# Designing a minibinder against a probable chorismate pyruvate-lyase

The binder covers a surface made of the target's N-terminal loop, an adjoining helix and several arginine-rich strands. The target is a probable chorismate pyruvate-lyase from Betaproteobacteria, and the 71-residue binder meets it with helix 3, helix 4 and the loop between them. All structures and binding outcomes here are computed predictions, not laboratory measurements.

Target sequence: MPRLPESAPYFPWLRDRGSLTARIQARGQFSLRLLRQGLARPTPDEAALLGIAPGALAWTREVALVLDGVPVVYAHTVLACQPRGPLVRWLGRIGGRSLGSLLFAHPGFARGEMRARRLDARHPLFARATATLGGAPRSLWARRSLFGFRTQAVLVTEVFSPALRGL

Starting binder: MDYAEEIRRARNSKELLSRVKQAVDSGALSASRLEYLIDEWMDIGGLNDDDPWLSVDLLDRAFDYVREHAR

Modelled complex:
């Protein structure tokens, strides 16, 4: 039998429209590490997708999703909304809780388009993801999900650790 | 027609789905070979500079079509 392509073990994670927190919890002890939160510059492709002016600040949030003490997902969130609005205040209050789970369950949010790619050193999130996830991978699978809330959008990019192979 | 090669040459997720459906409908390739070809395409396409963000929905539809209709 030929070897499975490198992407095969990741697609179940890339396609999961439910809670990644729940998927991780089914496999062991879940915890979340809040890495950064506040105003920062989105990556150029995040800004373009969200209609944010190049170089402008937007509210961002970075977390690691952790399985049995091992970071397995790096998540980078950008909010295209008023910097001091109710949505930003709500997001600031969730602290160390999983944003993806809260967005999935919140009646005002609708999950939109999901896209996936392999990140390598040319993408600005690659260095941050590898610093969080560890190892020395040449590329990492990532998924981005666009969530709508009335006239506002939230973009969540999740980068998956090679440690997920075999799960 | 070489359906495997047509799948490999798909330039984006939309072409991939179309060519997977054609291959399934032809009966020329098994379900396991088709799933392998989709996965192989993702490995290459996920780094494609022209359109690196692959549609998860279209890929999911391609896998579902294979599982529902291929032998």
């Amino acid at each position: 039998m030929p070897r499975l392509p490198e992407s095969a073990p990741y697609f179940p994670w890339l396609r999961d429209r439910g809670s990644l927190t729940a998927r991780i919890q089914a496999r062991g002890q879940f915890s979340l590490r809040l890495l950064r939160q506040g105003l920062a510059r989105p990556t150029p492709d995040e800004a373009a997708l969200l209609g944010i002016a190049p170089g402008a600040l937007a509210w961002t949030r970075e977390v690691a999703l952790v399985l049995d003490g091992v970071p397995v997902v790096y998540a980078h969130t950008v909010l295209a909304c008023q910097p001091r609005g109710p949505l930003v205040r709500w997001l600031g209050r969730i602290g160390g809780r999983s944003l993806g789970s809260l967005l999935f369950a919140h009646p005002g949010f609708a999950r939109g388009e999901m896209r996936a790619r392999r990140l390598d050193a040319r993408h600005p999130l690659f260095a941050r993801a590898t610093a969080t996830l560890g190892g020395a991978p040449r590329s990492l699978w990532a998924r981005r999900s666009l969530f709508g809330f009335r006239t506002q959008a939230v973009l969540v990019t999740e980068v998956f650790s090679p440690a997920l192979r075999g799960l | 027609m070489d359906y495997a090669e047509e799948i490999r040459r798909a330039r984006n997720s939309k072409e991939l789905l179309s060519r997977v459906k054609q291959a399934v409908d032809s009966g020329a390739l098994s379900a396991s070979r088709l799933e392998y070809l989709i996965d192989e395409w993702m490995d290459i396409g996920g780094l494609n500079d022209d359109d690196p963000w692959l549609s998860v929905d279209l890929l999911d539809r391609a896998f579902d079509y294979v599982r529902e209709h291929a032998r």

Each mutant is compared with the parent sequence, the best design so far.

## Contacts with the target's arginines

Would a mutant swapping binder glycine 46 to proline and aspartate 60 to valine be preferred over the parent sequence?

Result: No; neither is predicted to bind better, so the parent stays. Proline lacks an amide hydrogen, and the backbone hydrogen bond to target Arg118 disappears. Val60 trades salt bridges with target Arg15 and Arg17 for added packing against Phe11. Gains and losses may cancel.

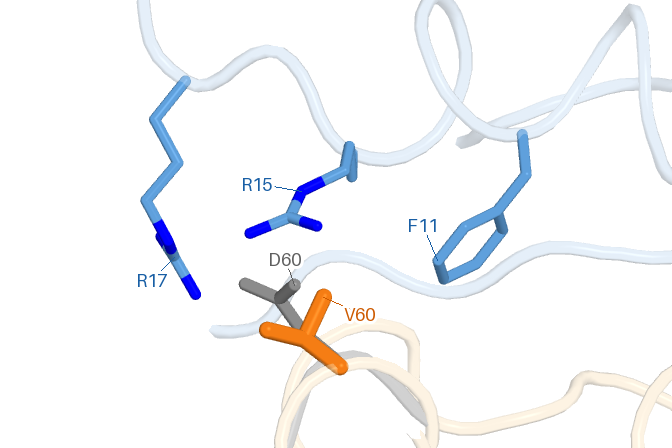
Aspartate 60 to valine near target Phe11, Arg15 and Arg17, with the old side chain gray, the new orange and target residues blue. The close-ups each come from a single predicted structure, whose polar contacts are dashed; the text follows the consensus of the predictions, so the two can differ.

Suppose the budget covers only improvements. Does leucine 47 to glycine with proline 52 to aspartate qualify?

Result: It doesn't; predicted binding goes down. Gly47 has no side chain to rest against target Arg118, and Asp52 only grazes target Arg117, where proline packs. Both swaps may also loosen the binder's backbone.

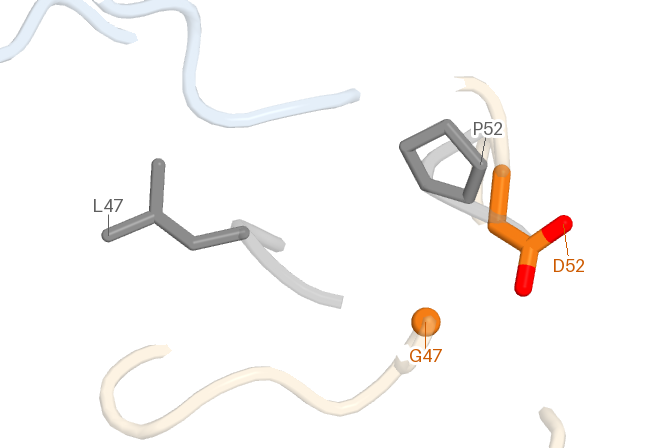
Leucine 47 to glycine and proline 52 to aspartate, with the parent overlaid on the mutant's pose.

What do leucine 47 to glutamine, aspartate 49 to alanine, serine 55 to aspartate and aspartate 60 to serine do to affinity?

Result: Nothing meaningful; predicted affinity holds steady, and the parent stays. Ala49 and Ser60 give up salt bridges to target Arg122, Arg15 and Arg17, and Gln47 leaves Arg118. Perhaps in compensation, Asp55 packs against target Arg115, while binder Asp51 and Asp64 pair with target Arg115 and Arg15.

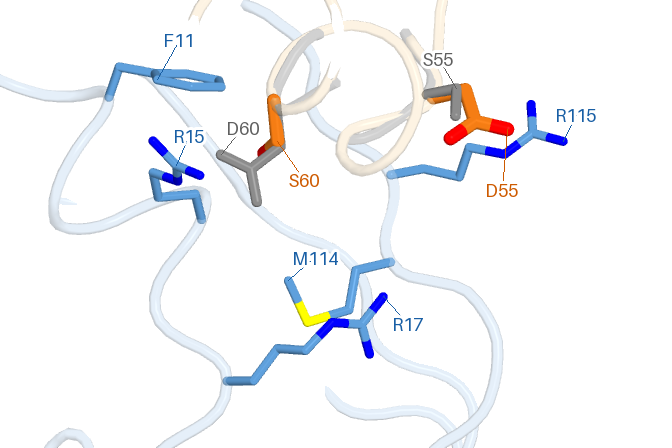
Aspartate 60 to serine and serine 55 to aspartate, near target Phe11, Arg15, Arg17 and Arg115.

## Around target Phe11 and the neighboring strands

With methionine 42 to glutamine, leucine 47 to glutamate, leucine 54 to alanine and leucine 59 to alanine, how would the binder fare?

Result: Likely far worse than the parent, with no reliable pose predicted. In the parent, Met42 lies against target Ser7, Phe11 and Trp141, and Leu59 also meets Phe11. Polar or shorter replacements plausibly strip away this hydrophobic cover.

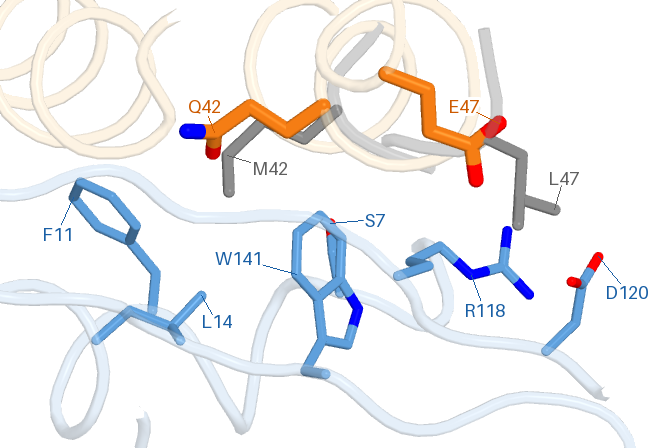
Methionine 42 to glutamine and leucine 47 to glutamate, on the parent's pose near target Phe11, Arg118 and Trp141.

Would leucine 59 to methionine with aspartate 60 to tyrosine be preferred?

Result: No, the parent is predicted to bind far better. Met59 nearly loses leucine's contact with target Phe11. Tyr60 packs against target Phe11 and Arg15 but forfeits the salt bridges. Since valine loses those too in a neutral mutant, tyrosine's bulk or the change at 59 seems a likelier cause.

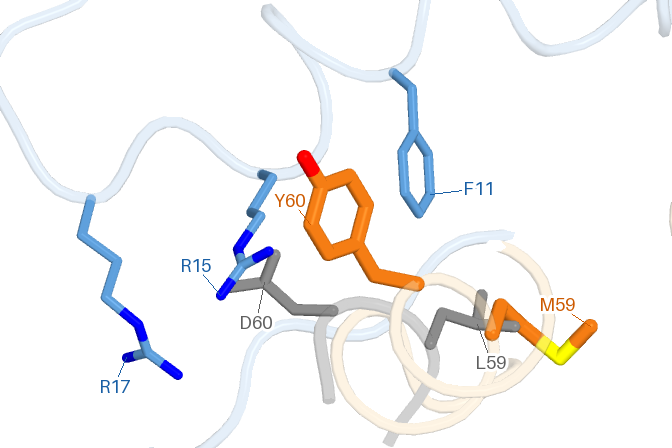
Aspartate 60 to tyrosine and leucine 59 to methionine, near target Phe11, Arg15 and Arg17.

Does glutamate 40 to serine with glycine 46 to proline qualify as an improvement?

Result: It doesn't; computed binding drops. Either residue at 40 merely brushes target Pro5. Pro46 again loses the hydrogen bond to target Arg118, and binder Leu47 and Asp49 lose their contacts, this time without Val60's possible compensation.

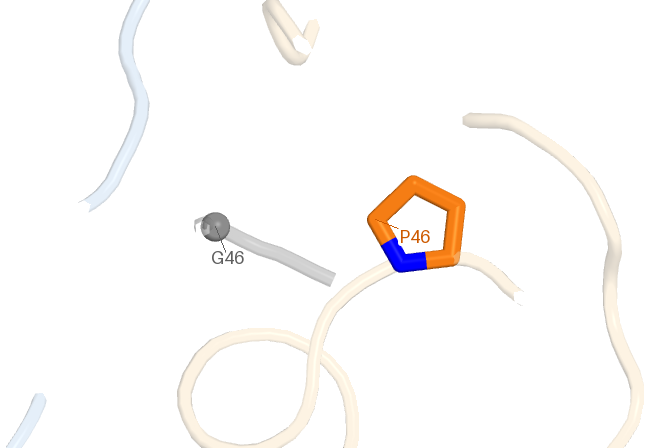
Glycine 46 to proline, with the parent overlaid on the mutant's pose.

How does affinity respond to tyrosine 36 to phenylalanine, aspartate 49 to valine, leucine 54 to tyrosine and phenylalanine 63 to isoleucine?

Result: Predicted affinity falls sharply. Residue 36 shifts from target Pro2 and Pro5 to Leu4, Val49 cannot pair with target Arg122, and binder Gly46 and Leu47 release target Arg118. Tyr54 keeps the backbone bond to target Ala116, and Ile63 still meets target Phe11. No single cause can be separated out.

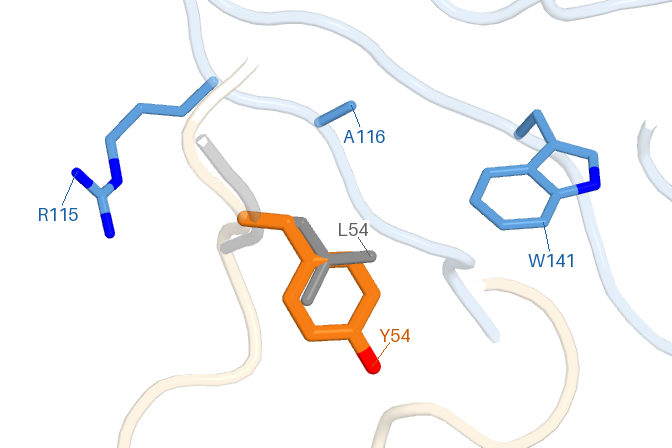
Leucine 54 to tyrosine, near target Arg115, Ala116 and Trp141.

## The target's N-terminal loop and helix

Were the binder to carry aspartate 43 to glutamine and aspartate 57 to tryptophan, how would it fare?

Result: Likely much worse, with its predicted placement uncertain. The parent's Asp43 hydrogen-bonds to the backbone of target Glu6 and Ser7 and to the Ser7 side chain, an arrangement that probably suits a short carboxylate. Trp57 also cannot keep the salt bridge to target Arg17.

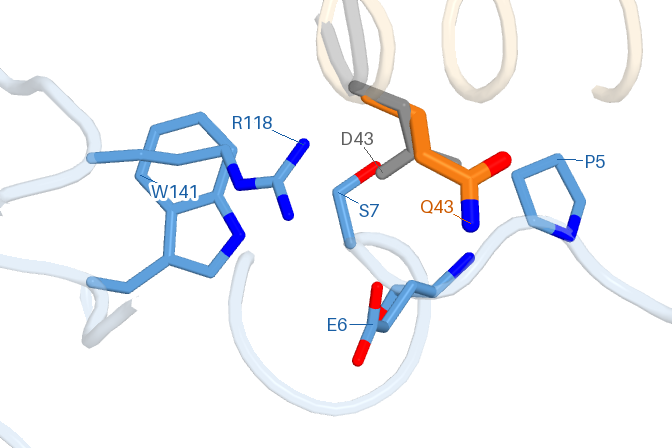
Aspartate 43 to glutamine, on the parent's pose near target Pro5, Glu6, Ser7 and Arg118.

Is a mutant with leucine 47 to isoleucine, valine 56 to serine, aspartate 60 to leucine and phenylalanine 63 to tyrosine preferable?

Result: No, the parent is expected to bind far better, and the mutant has no dependable pose. Binder Val56 normally nestles among target Arg15, Met114, Arg115 and Ala116. Polar serine may fill that space poorly, though the other swaps also alter residues facing target Arg118, Arg15 and Phe11.

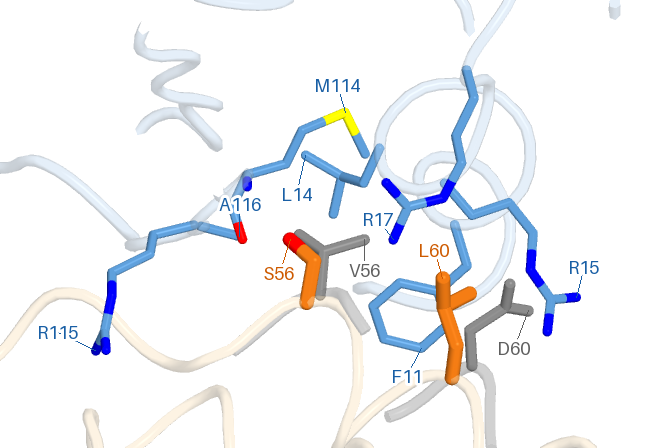
Valine 56 to serine and aspartate 60 to leucine, near target Phe11, Arg15, Met114 and Arg115.

If only stronger binders earn a place, does tyrosine 36 to tryptophan with aspartate 39 to histidine qualify?

Result: It qualifies; predicted binding goes up, and this mutant becomes the parent sequence. Trp36 keeps target Pro2 and Pro5 and adds Arg3 and Leu4. His39 keeps aspartate's contacts with target Pro5, Ser7 and Ala8, adding Phe11 and another hydrogen bond to Ser7. Larger rings appear to cover this stretch better, though either swap could supply the gain.

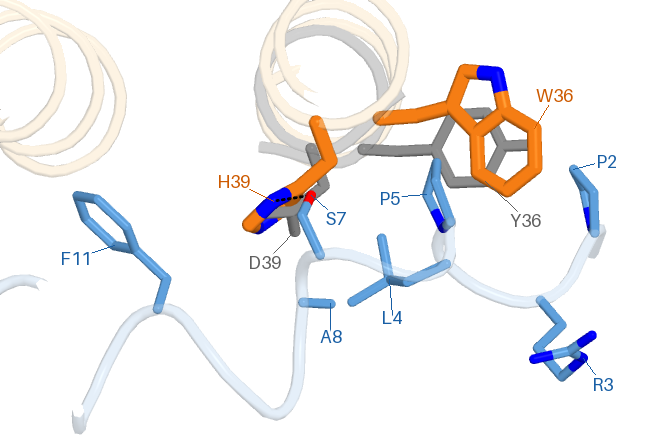
Aspartate 39 to histidine and tyrosine 36 to tryptophan, near target Pro2 through Pro5, Ser7, Ala8 and Phe11.

## The binder's loop and flanking helices

What do leucine 54 to aspartate and aspartate 60 to tryptophan do to affinity?

Result: They greatly lower predicted affinity, leaving no trustworthy pose. Binder Leu54 pairs its backbone with target Ala116, where a charge may be unwelcome. Trp60 replaces a salt bridge to target Arg15 with a bulky ring.

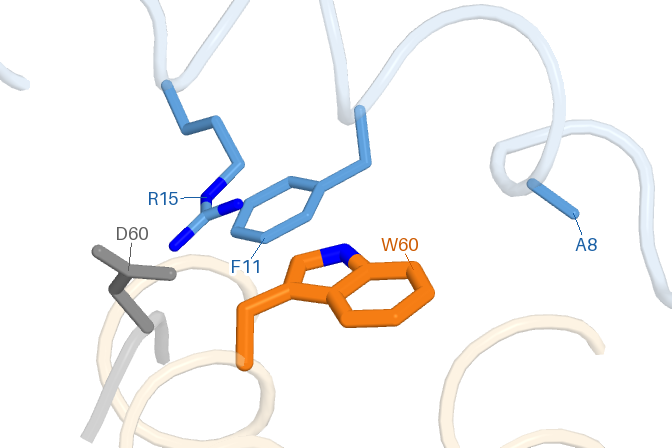
Aspartate 60 to tryptophan, on the parent's pose near target Ala8, Phe11 and Arg15.

How would leucine 54 to tyrosine with serine 55 to glutamine fare?

Result: Likely far worse, with no convincing complex predicted. The parent's contacts explain little, since Leu54 bonds to target Ala116 through its backbone and Ser55 only skims target Met114 and Arg115. The swaps may distort the binder's loop.

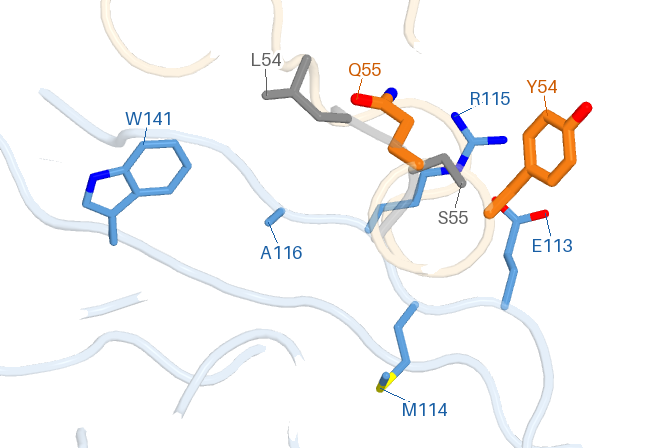
Leucine 54 to tyrosine and serine 55 to glutamine, on the parent's pose near target Met114, Arg115 and Ala116.

Would glutamate 40 to threonine, aspartate 43 to leucine, proline 52 to leucine and leucine 59 to glutamine together beat the parent?

Result: No, the parent is predicted to bind much better, and the mutant's position is unresolved. Leucine's side chain cannot make Asp43's hydrogen bonds to target Glu6 and Ser7. The swaps at 52 and 59 may also disturb packing against target Arg117 and Phe11.

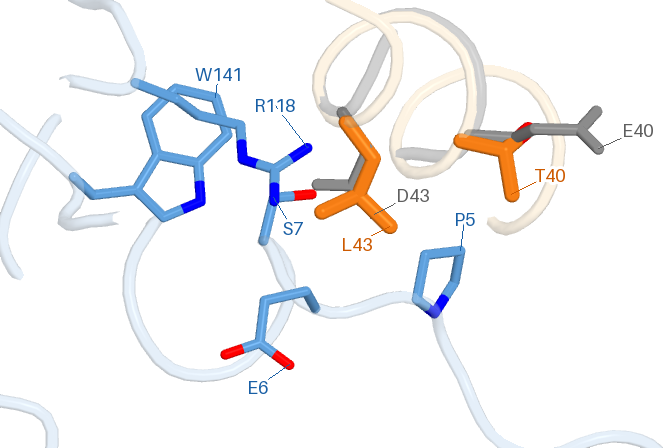
Aspartate 43 to leucine and glutamate 40 to threonine, on the parent's pose near target Pro5, Glu6 and Ser7.

Is a mutant with tryptophan 36 to threonine, glutamate 40 to leucine, tryptophan 53 to glutamine and phenylalanine 63 to isoleucine worth the budget?

Result: It isn't; computed binding falls steeply, without a credible pose. Three aromatic rings leave the interface at once. Among them, binder Trp53 normally hydrogen-bonds to target Asp45 and lies against Arg115, Ala116, Arg117 and Arg144, a broad contact that glutamine probably cannot match.

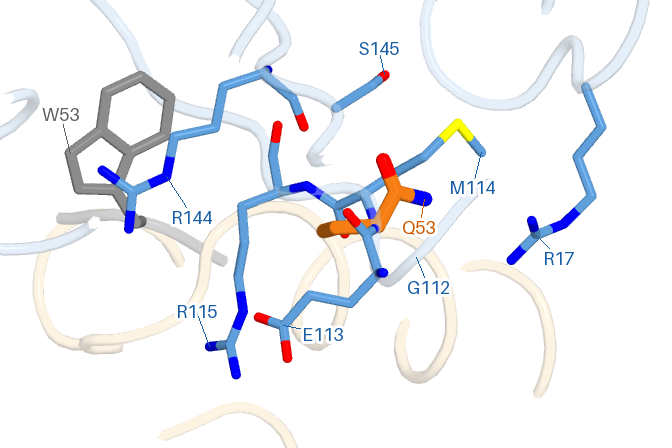
Tryptophan 53 to glutamine, on the parent's pose near target Met114, Arg115 and Arg144.

What happens to affinity with glutamate 15 to aspartate, glycine 45 to alanine, aspartate 60 to valine and aspartate 64 to glutamate in the binder?

Result: Predicted affinity rises, and all four swaps enter the parent sequence. Val60 adds packing against target Phe11, while the longer Glu64 takes over the salt bridge to target Arg15. That handover may explain why valine accompanies a gain here but not earlier. Binder Asp15 and Ala45 make no lasting target contact, although alanine could steady helix 3.

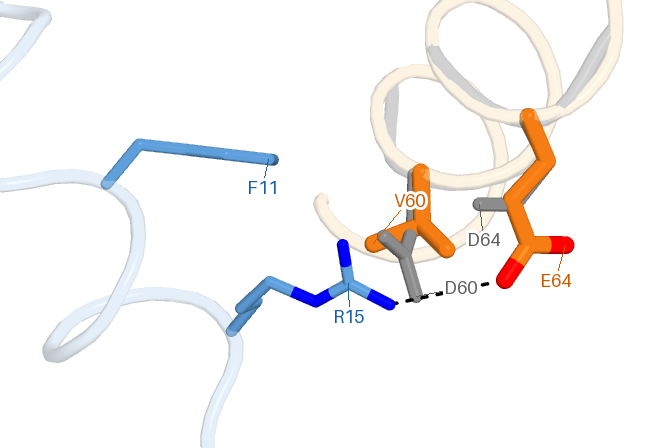
Aspartate 60 to valine and aspartate 64 to glutamate, near target Phe11 and Arg15.

Carrying aspartate 43 to asparagine, tryptophan 53 to phenylalanine, leucine 54 to asparagine and valine 56 to arginine, how would the binder fare?

Result: Likely far worse, with no reliable pose computed. Asn43 removes the charge facing target Glu6 and Ser7, Phe53 cannot hydrogen-bond to target Asp45, and Asn54 is polar. Arg56 brings bulk and like charge toward target Arg15 and Arg115. Any of these could contribute.

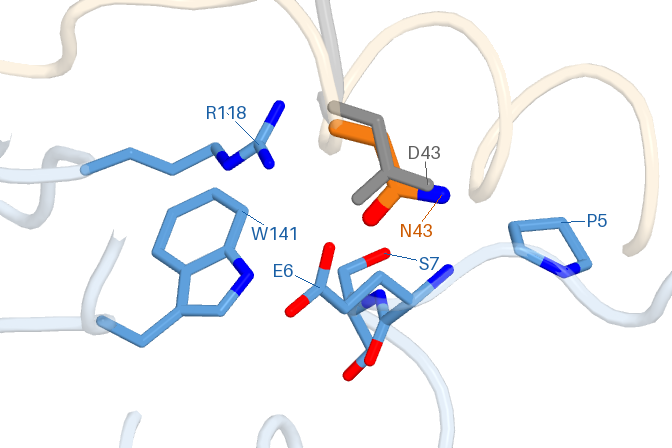
Aspartate 43 to asparagine, on the parent's pose near target Pro5, Glu6, Ser7 and Arg118.

## The whole interface

The best design, predicted to bind far better than the start, carries Asp15, Trp36, His39, Ala45, Val60 and Glu64.

Final binder: MDYAEEIRRARNSKDLLSRVKQAVDSGALSASRLEWLIHEWMDIAGLNDDDPWLSVDLLVRAFEYVREHAR

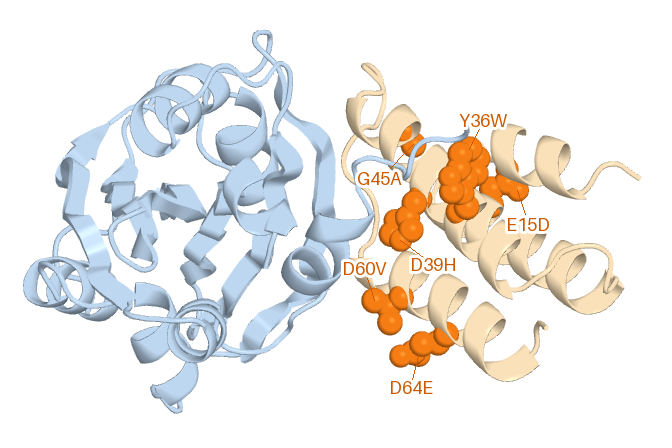
The final complex, with the target pale blue, the binder pale orange and side chains that differ from the start as orange spheres.

Along the target's N-terminal loop, the predictions favor rings that pack and hydrogen-bond, binder Trp36 and His39, beside the short carboxylate of Asp43. Around target Phe11 they favor hydrophobic cover from binder Met42, Leu59, Val60 and Phe63, with Glu64 reaching target Arg15. Against the strands they favor keeping binder Trp53, Leu54 and Val56, which combine largely nonpolar side chains with backbone hydrogen bonds.

The predictions disfavor mutants that replace binder Asp43, Trp53, Leu54, Val56, Leu59 or Phe63, or put leucine or an aromatic ring at 60, while the salt bridges from 49, 57 and 60 appear replaceable. Every mutant combines several swaps, so these preferences for individual positions remain inferences.